The surface of 6,7-dimethyl-8-ribityllumazine synthase considered here poses a problem of mixed chemistry. Aromatic and aliphatic side chains lie among charged ones, flanked by loops with accessible backbone groups. A partner that covers the nonpolar atoms also displaces water from their polar neighbours. The partner here is a 93-residue minibinder. Every structure and binding effect described is computed, and none has been measured.

Target sequence: MLHIKTIEGQLDAKGLKFAIVATRFNDFIVDRLIGGACDYLQRHGCDRENLTIVRIPGAFEMPLVAKKLAHSGKYDGIIALGAVIRGATPHFDFVSNEASKGLAQACLESGVPLGFGLLTTDNIEQAIERAGSKAGNKGAEAAAAVLETVRVMEQL

Starting binder sequence: MTLEEAFEEALEKAKERGFSDEQIEILKKGLDKLLEIMKEKGYDDAETQVPSVEQGQVQFEANGKVYVLHIDEDFDMKIYEIDPKFNPKIYDN

The predicted pose of the binder on its target:
Amino acid sequence: MLHIKTIEGQLDAKGLKFAIVATRFNDFIVDRLIGGACDYLQRHGCDRENLTIVRIPGAFEMPLVAKKLAHSGKYDGIIALGAVIRGATPHFDFVSNEASKGLAQACLESGVPLGFGLLTTDNIEQAIERAGSKAGNKGAEAAAAVLETVRVMEQL
Amino acid sequence: MTLEEAFEEALEKAKERGFSDEQIEILKKGLDKLLEIMKEKGYDDAETQVPSVEQGQVQFEANGKVYVLHIDEDFDMKIYEIDPKFNPKIYDN
Repeated sequence: MLHIKTIEGQLDAKGLKFAIVATRFNDFIVDRLIGGACDYLQRHGCDRENLTIVRIPGAFEMPLVAKKLAHSGKYDGIIALGAVIRGATPHFDFVSNEASKGLAQACLESGVPLGFGLLTTDNIEQAIERAGSKAGNKGAEAAAAVLETVRVMEQL
Repeated sequence: MTLEEAFEEALEKAKERGFSDEQIEILKKGLDKLLEIMKEKGYDDAETQVPSVEQGQVQFEANGKVYVLHIDEDFDMKIYEIDPKFNPKIYDN
């Protein structure tokens, strides 16, 4: 019925290498995001040996590290995982926006697909919900987006 | 370290990390409340590590649980007790 050429990404991670850049701050949340991302990729065929986790202090350091990994030539996809939660200390919006902008820039400059799993929430409860199984896991979602995008990019 | 030692360390780190005097007072009250809660549960002899203190937040681990004290932009504080199965209990100020 459809005669329009359509390029789609198969959700098969066999042979692909991924770097996960994960913050140490709010590690009780971020560790769950890491688990979600790793579980998703392995269930879709990624060998454990092809996954690399890079731990960084916080979201401020994330764009710099992600950019270096993306330009290294070692990885097919990058997954950025973190949690920034609004608090009494100022600069929440600045940190969130600068991390998001820097990650997008690293992706576009390098051409390496990047999964965006940086939680930016008003409270801890919201972050917990997005790092679970009932309301979904943002780490798994970010991994899924990267995998599909990698497989699309291979066909272009 | 003991809970009391960890709580004093948290207050010291909060001062170093630029918490305001108002935030320090709120944190002190929250730590006192948490100690009372833990004494009622029989956890007052628990050991812990040096607390993580950043961004209006104090985090430490004791008795296999994660405790988070978070001060929001309105200077309201919540105490989270999070078990290994990621089921939080919340105590408001």

The binder meets the target mainly through its strands. Its V66, V68, Y80, I82 and F86 cover a helical patch that includes target F28, I29, I124 and I128, while its K78 and Y80 engage target E125. Binder E54, Q55, Q57 and Q59 face target F25 to F28, and binder H70, I71 and E73 follow the target loop from R86 to A88. Each mutant is compared with the parent sequence, meaning the best design so far.

The binder replacements Q59N and M77Q together are predicted to improve binding. On strand 2, Q59 hydrogen-bonds to target D27 and rests against F28, whereas the shorter N59 bonds to target N26 and touches F25. Position 77, on strand 4, has no lasting target contact in either form. The repositioned amide is the more visible explanation, but neither replacement is tested alone. Both enter the parent sequence.

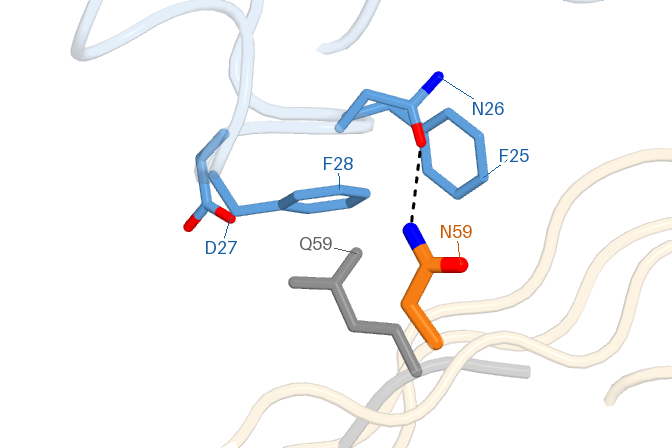
Q59N near target F25, N26, D27 and F28, with the old side chain in gray, the new one in orange and target residues in blue. In every panel, a dashed line is a polar contact in that particular model; the text counts only contacts that most of the models share.

With V68F and Y80H, the mutant comes out far behind in the prediction. In the parent sequence, V68 on strand 3 lies against target F28 and I124, and Y80 on strand 4 covers target I124 and hydrogen-bonds to E125. The mutant cannot be placed reliably, so its contacts are unknown. Crowding by phenylalanine and the shorter reach of histidine are both plausible causes.

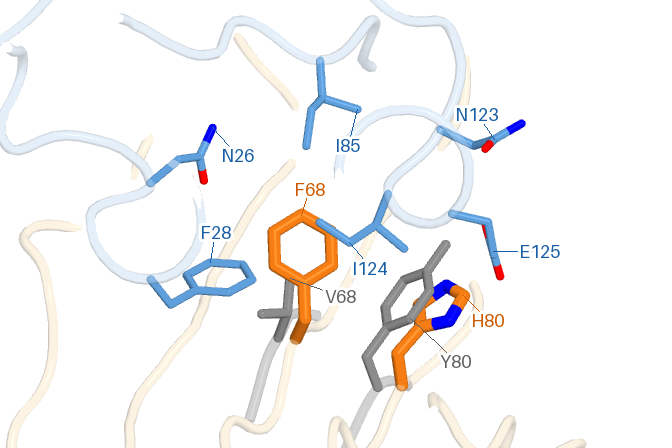
V68F and Y80H, with target residues including F28, I124 and E125.

S52Q and E54D, both on strand 1, bring a predicted gain. S52 simply touches target F25. Q52 keeps that contact and adds hydrogen bonds to target D27 and the backbone of R24 and N26, while D54 lies against target F25 as E54 does. Glutamine's longer reach and its ability to both donate and accept hydrogen bonds appear to suit this loop, although D54 may contribute too. The pair is carried forward.

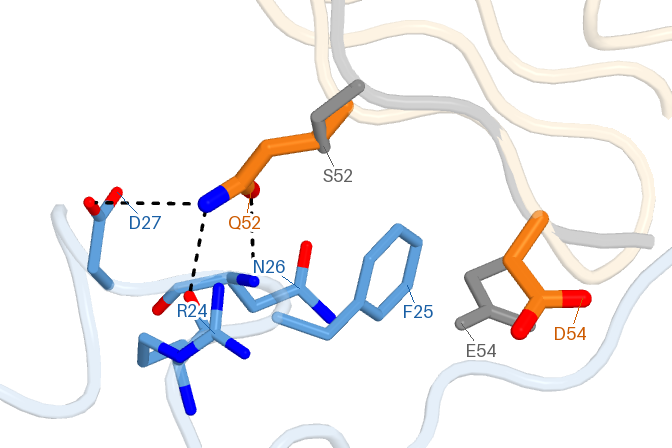
S52Q and E54D beside target R24, F25, N26 and D27.

Combining I71E with F86H is predicted to impair binding severely. On strand 3, E71 preserves the main-chain hydrogen bond and packing of I71 with target A88. On strand 5, F86 spans target F28, I29, R32, I128 and A131, but H86 finds no stable partner. A more polar ring probably suits that patch poorly, though the new charge at 71 may also cost something.

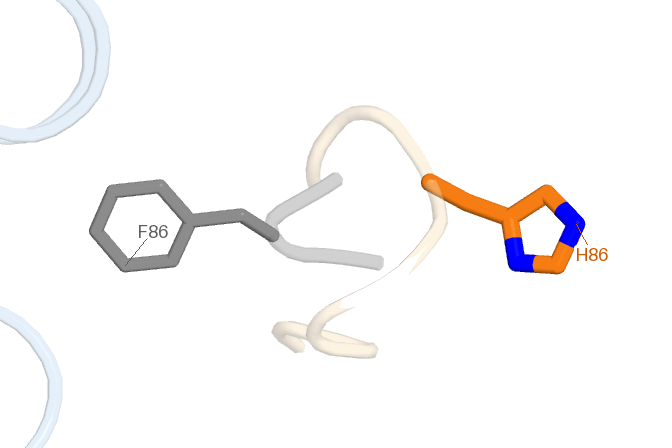
F86H, with the old binder laid onto the new pose and no target residue near enough to be drawn.

The loop replacement Q55P is inferior by the score. Q55 only grazes target F25 and several residues from V84 to T89. Proline settles against F25, but its neighbours rearrange: binder D54 and N59 gain hydrogen bonds, while Q52 loses its hold on target F25 and the R24 backbone. Proline's constrained backbone may disturb the loop more than the new contacts repay.

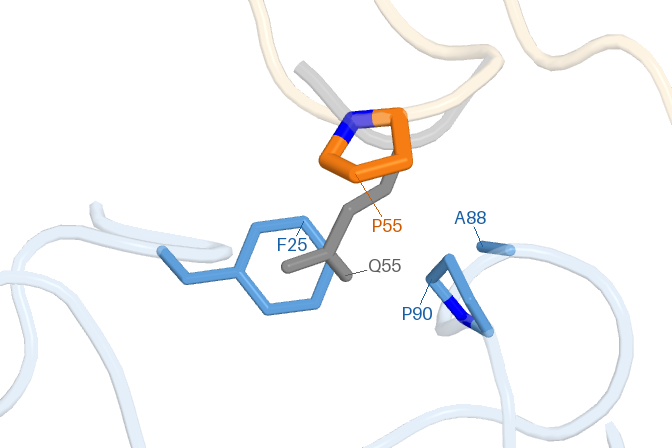
Q55P with target F25, A88 and P90, the old binder laid onto the new pose.

Q55L paired with F75K gives a predicted loss. Leucine makes closer contact than glutamine, reaching target V84, T89 and H91. On strand 4, however, lysine gives up the contact of F75 with target A88. Binder Q52 also loses its bond to target D27, and binder F86 leaves target I29. These losses seem to outweigh the added packing.

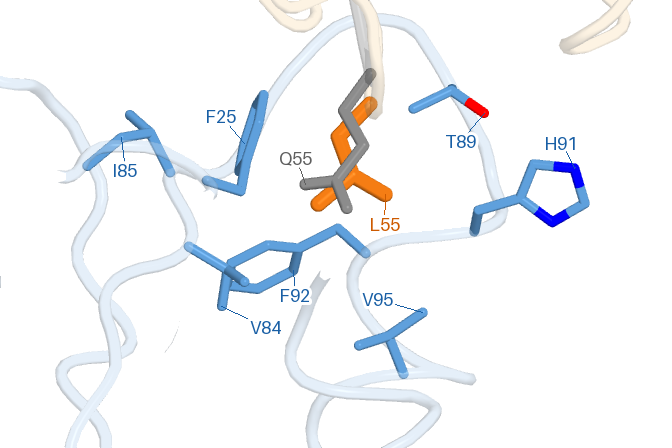
Q55L among target residues including F25, V84, T89 and H91.

The mutant carrying Q52Y and I82W is predicted to bind far more weakly. It removes the amide that bonds to target R24, N26 and D27, and puts a bulky indole on strand 4, where isoleucine fits against target F28 and I128. No trustworthy arrangement of the complex emerges, so lost hydrogen bonds and steric crowding remain conjectures.

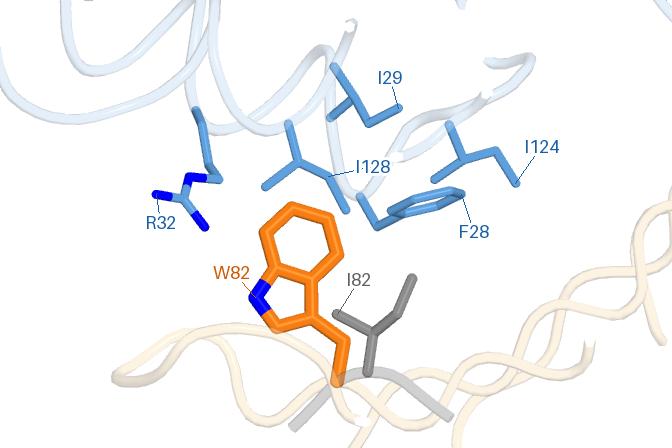
I82W with target F28, I29, R32, I124 and I128.

On its own, Y80R is predicted to be very harmful. Arginine still lies along target I124 and E125, and exchanges tyrosine's hydrogen bond to E125 for a salt bridge. Elsewhere, binder F86 loses target F28 and I29, and binder Q52 loses its bond to D27. The rigid ring may help seat the whole sheet, and a second positive charge may add little when binder K78 already pairs with E125.

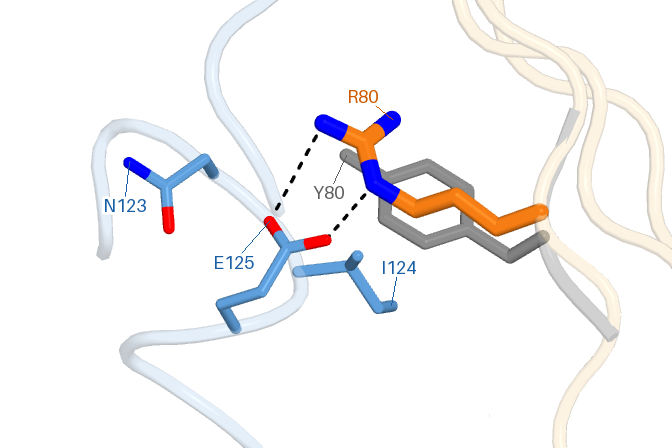
Y80R beside target N123, I124 and E125.

I90M, on strand 5, comes out behind in the prediction. Isoleucine presses against target E125, whereas methionine only brushes it. Even a charged residue offers methylene groups for packing, and the compact, branched side chain seems to use them better than the flexible one.

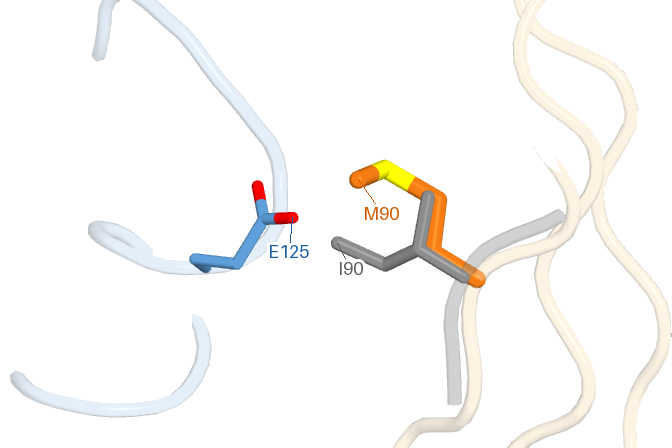
I90M next to target E125.

Together, G56S and D72H are predicted to impair binding. The loop glycine has only a glancing contact with target T89, and serine comes to rest on target G87. On strand 3, histidine remains as peripheral to target G87 and A88 as aspartate, with a faint added approach to D122. The contacts do not explain the loss.

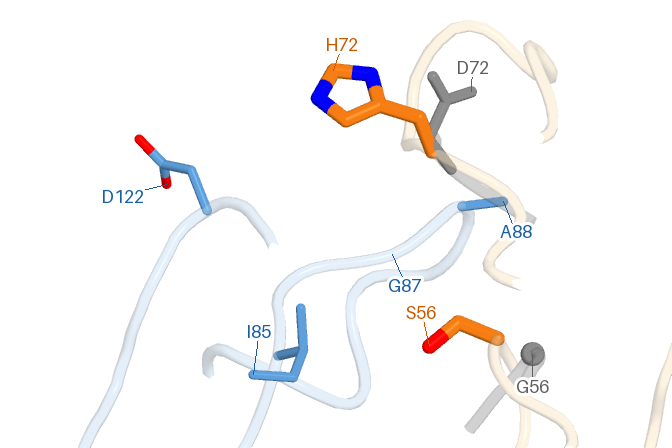
G56S and D72H with target I85, G87, A88 and D122.

For Y80F, the result is a predicted loss. The ring still covers target I124 and E125, but without the hydroxyl it cannot hydrogen-bond to E125. As with Y80R, binder F86 slips from target F28 and I29. The two single replacements suggest that this position benefits from having a ring and a hydrogen-bond donor in the same side chain.

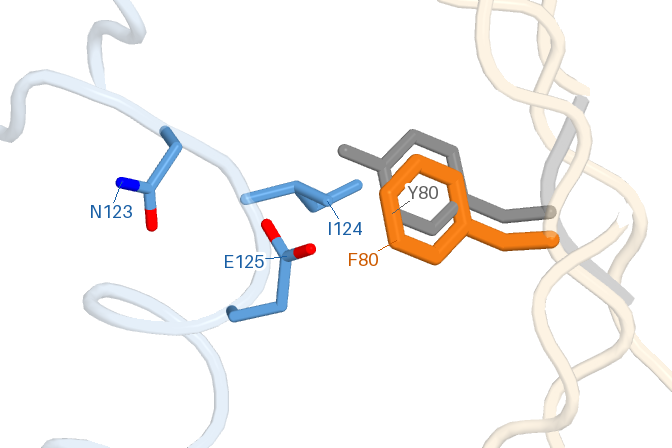
Y80F beside target N123, I124 and E125.

H70Y, on strand 3, is inferior to the parent sequence by the score. Histidine touches target I85 and bonds to the backbone of R86. Tyrosine keeps that bond, adds one to the target D122 backbone and contacts R86, G87 and I124, but it leaves I85, and binder Q23 parts from target A88. The richer set of contacts does not account for the result, though the larger ring may fit the loop less comfortably.

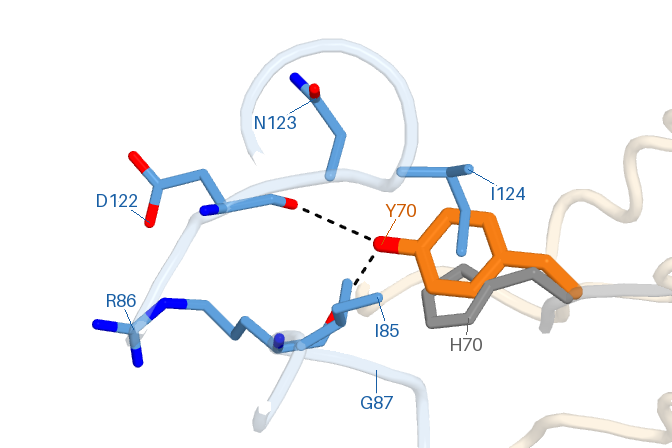
H70Y among target residues including I85, R86, G87, D122 and I124.

N59T with F86Y produces a large predicted loss. Threonine trades the hydrogen bond of N59 to target N26 for contact with F28. Y86 retains only a marginal contact with target R32, abandoning the broad patch that phenylalanine covers. The cost of burying a hydroxyl among nonpolar groups is a likely reason, although the lost bond may matter as well.

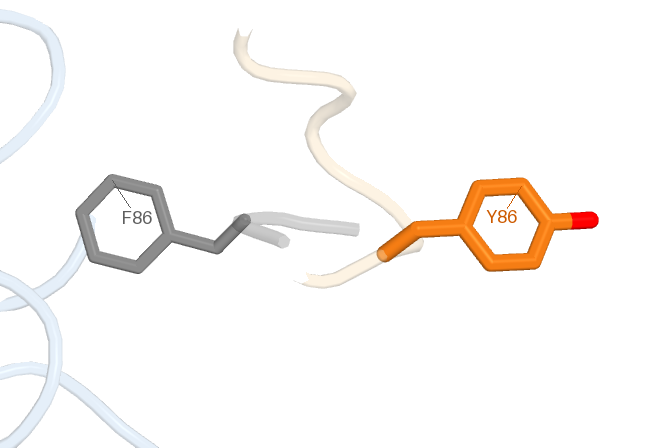
F86Y, with the old binder laid onto the new pose and no target residue within drawing range.

When Q52S accompanies F86Y, the mutant again falls far behind in the prediction. Restoring serine keeps the contact with target F25 but removes the bonds to R24, N26 and D27, and Y86 has no persistent target contact. Tyrosine is never tested alone here, yet its withdrawal in both mutants suggests a mismatch with the patch.

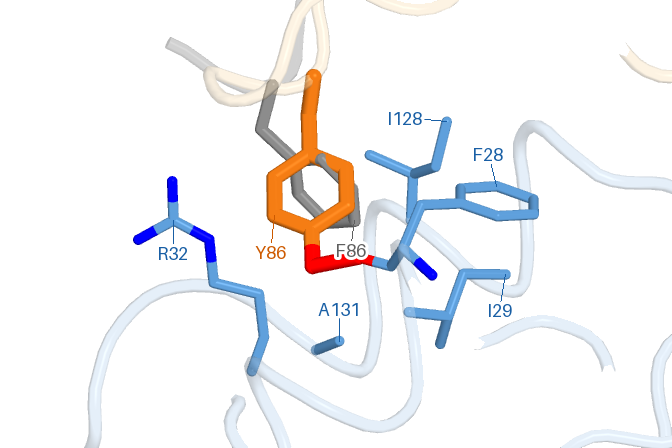
F86Y with target F28, I29, R32, I128 and A131.

The adjacent replacements H70Q and I71Y are predicted to be harmful. Glutamine preserves the bond to the target R86 backbone but loses histidine's contact with I85. Y71 forfeits the main-chain bond to target A88 and merely skims the loop, and binder E73 loses its salt bridge with target R86. The pair appears to loosen the alignment of strand 3 with this loop.

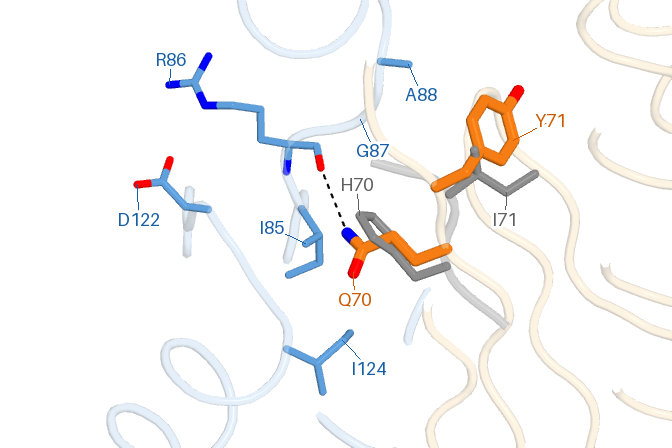
H70Q and I71Y with target residues including I85, R86, G87 and A88.

V68I and I71M make a mutant that is greatly inferior by the score. I68 still meets target F28 and I124, and M71 keeps both the packing and the backbone bond with target A88. Binder Q23 loses A88 and binder Q52 loses its bond to target D27, but these changes hardly explain so large an effect. One or both positions may be sensitive to exact shape.

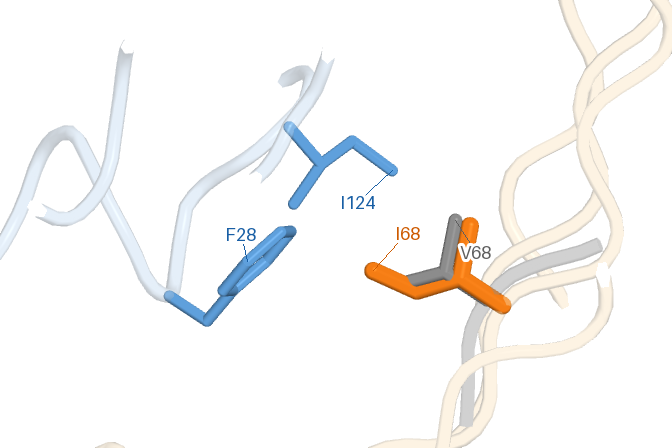
V68I with target F28 and I124.

The replacement F86M is predicted to be helpful. Methionine retains phenylalanine's contacts with target F28, I29, R32 and I128, giving up A131, while binder Q23 loses target A88. No added contact explains the gain. A flexible nonpolar chain may follow this surface more closely than a flat ring, without the polar groups of histidine or tyrosine. M86 joins the parent sequence.

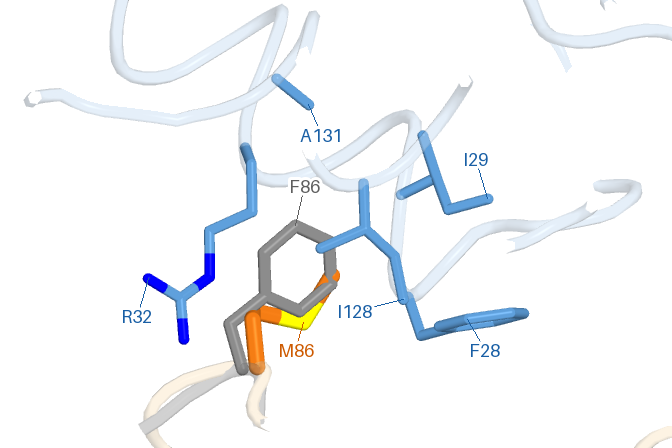
F86M with target F28, I29, R32, I128 and A131.

The best design overall therefore carries S52Q, E54D, Q59N, M77Q and F86M. It comes out far ahead of the starting binder in the prediction, and its interface is modelled with confidence.

Final binder sequence: MTLEEAFEEALEKAKERGFSDEQIEILKKGLDKLLEIMKEKGYDDAETQVPQVDQGQVNFEANGKVYVLHIDEDFDQKIYEIDPKMNPKIYDN

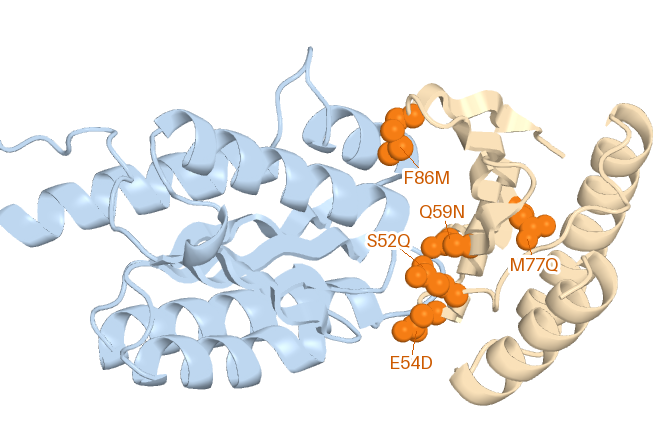
The final complex, with the target in pale blue, the binder in pale orange and side chains that differ from the start as orange spheres.

Against target F28, I29, I124 and I128, the predictions favor a closely fitted nonpolar face made of binder V66, V68, I82, M86 and P88, with methionine preferred to phenylalanine at 86. Around target E125, they favor both the ring and the hydroxyl of binder Y80 and the branched chain of I90, alongside the K78 salt bridge.

At the target's loops, the favored design supplies polar partners. The amides of binder Q52, Q57 and N59 bond to the target stretch from R24 to D27, with binder D54 against F25. Binder H70 and I71 hold the backbone of target R86 and A88, supported by the charge of binder E73 and the ring of F75.

The predictions argue against proline at binder position 55 and tyrosine at 70. Less directly, because the evidence comes from paired replacements, they also discourage polar rings at 86, extra bulk at 68 or 82, and replacing Q52 or I71. An added contact or salt bridge is not enough for a predicted gain, and each is best judged by what happens to the rest of the interface.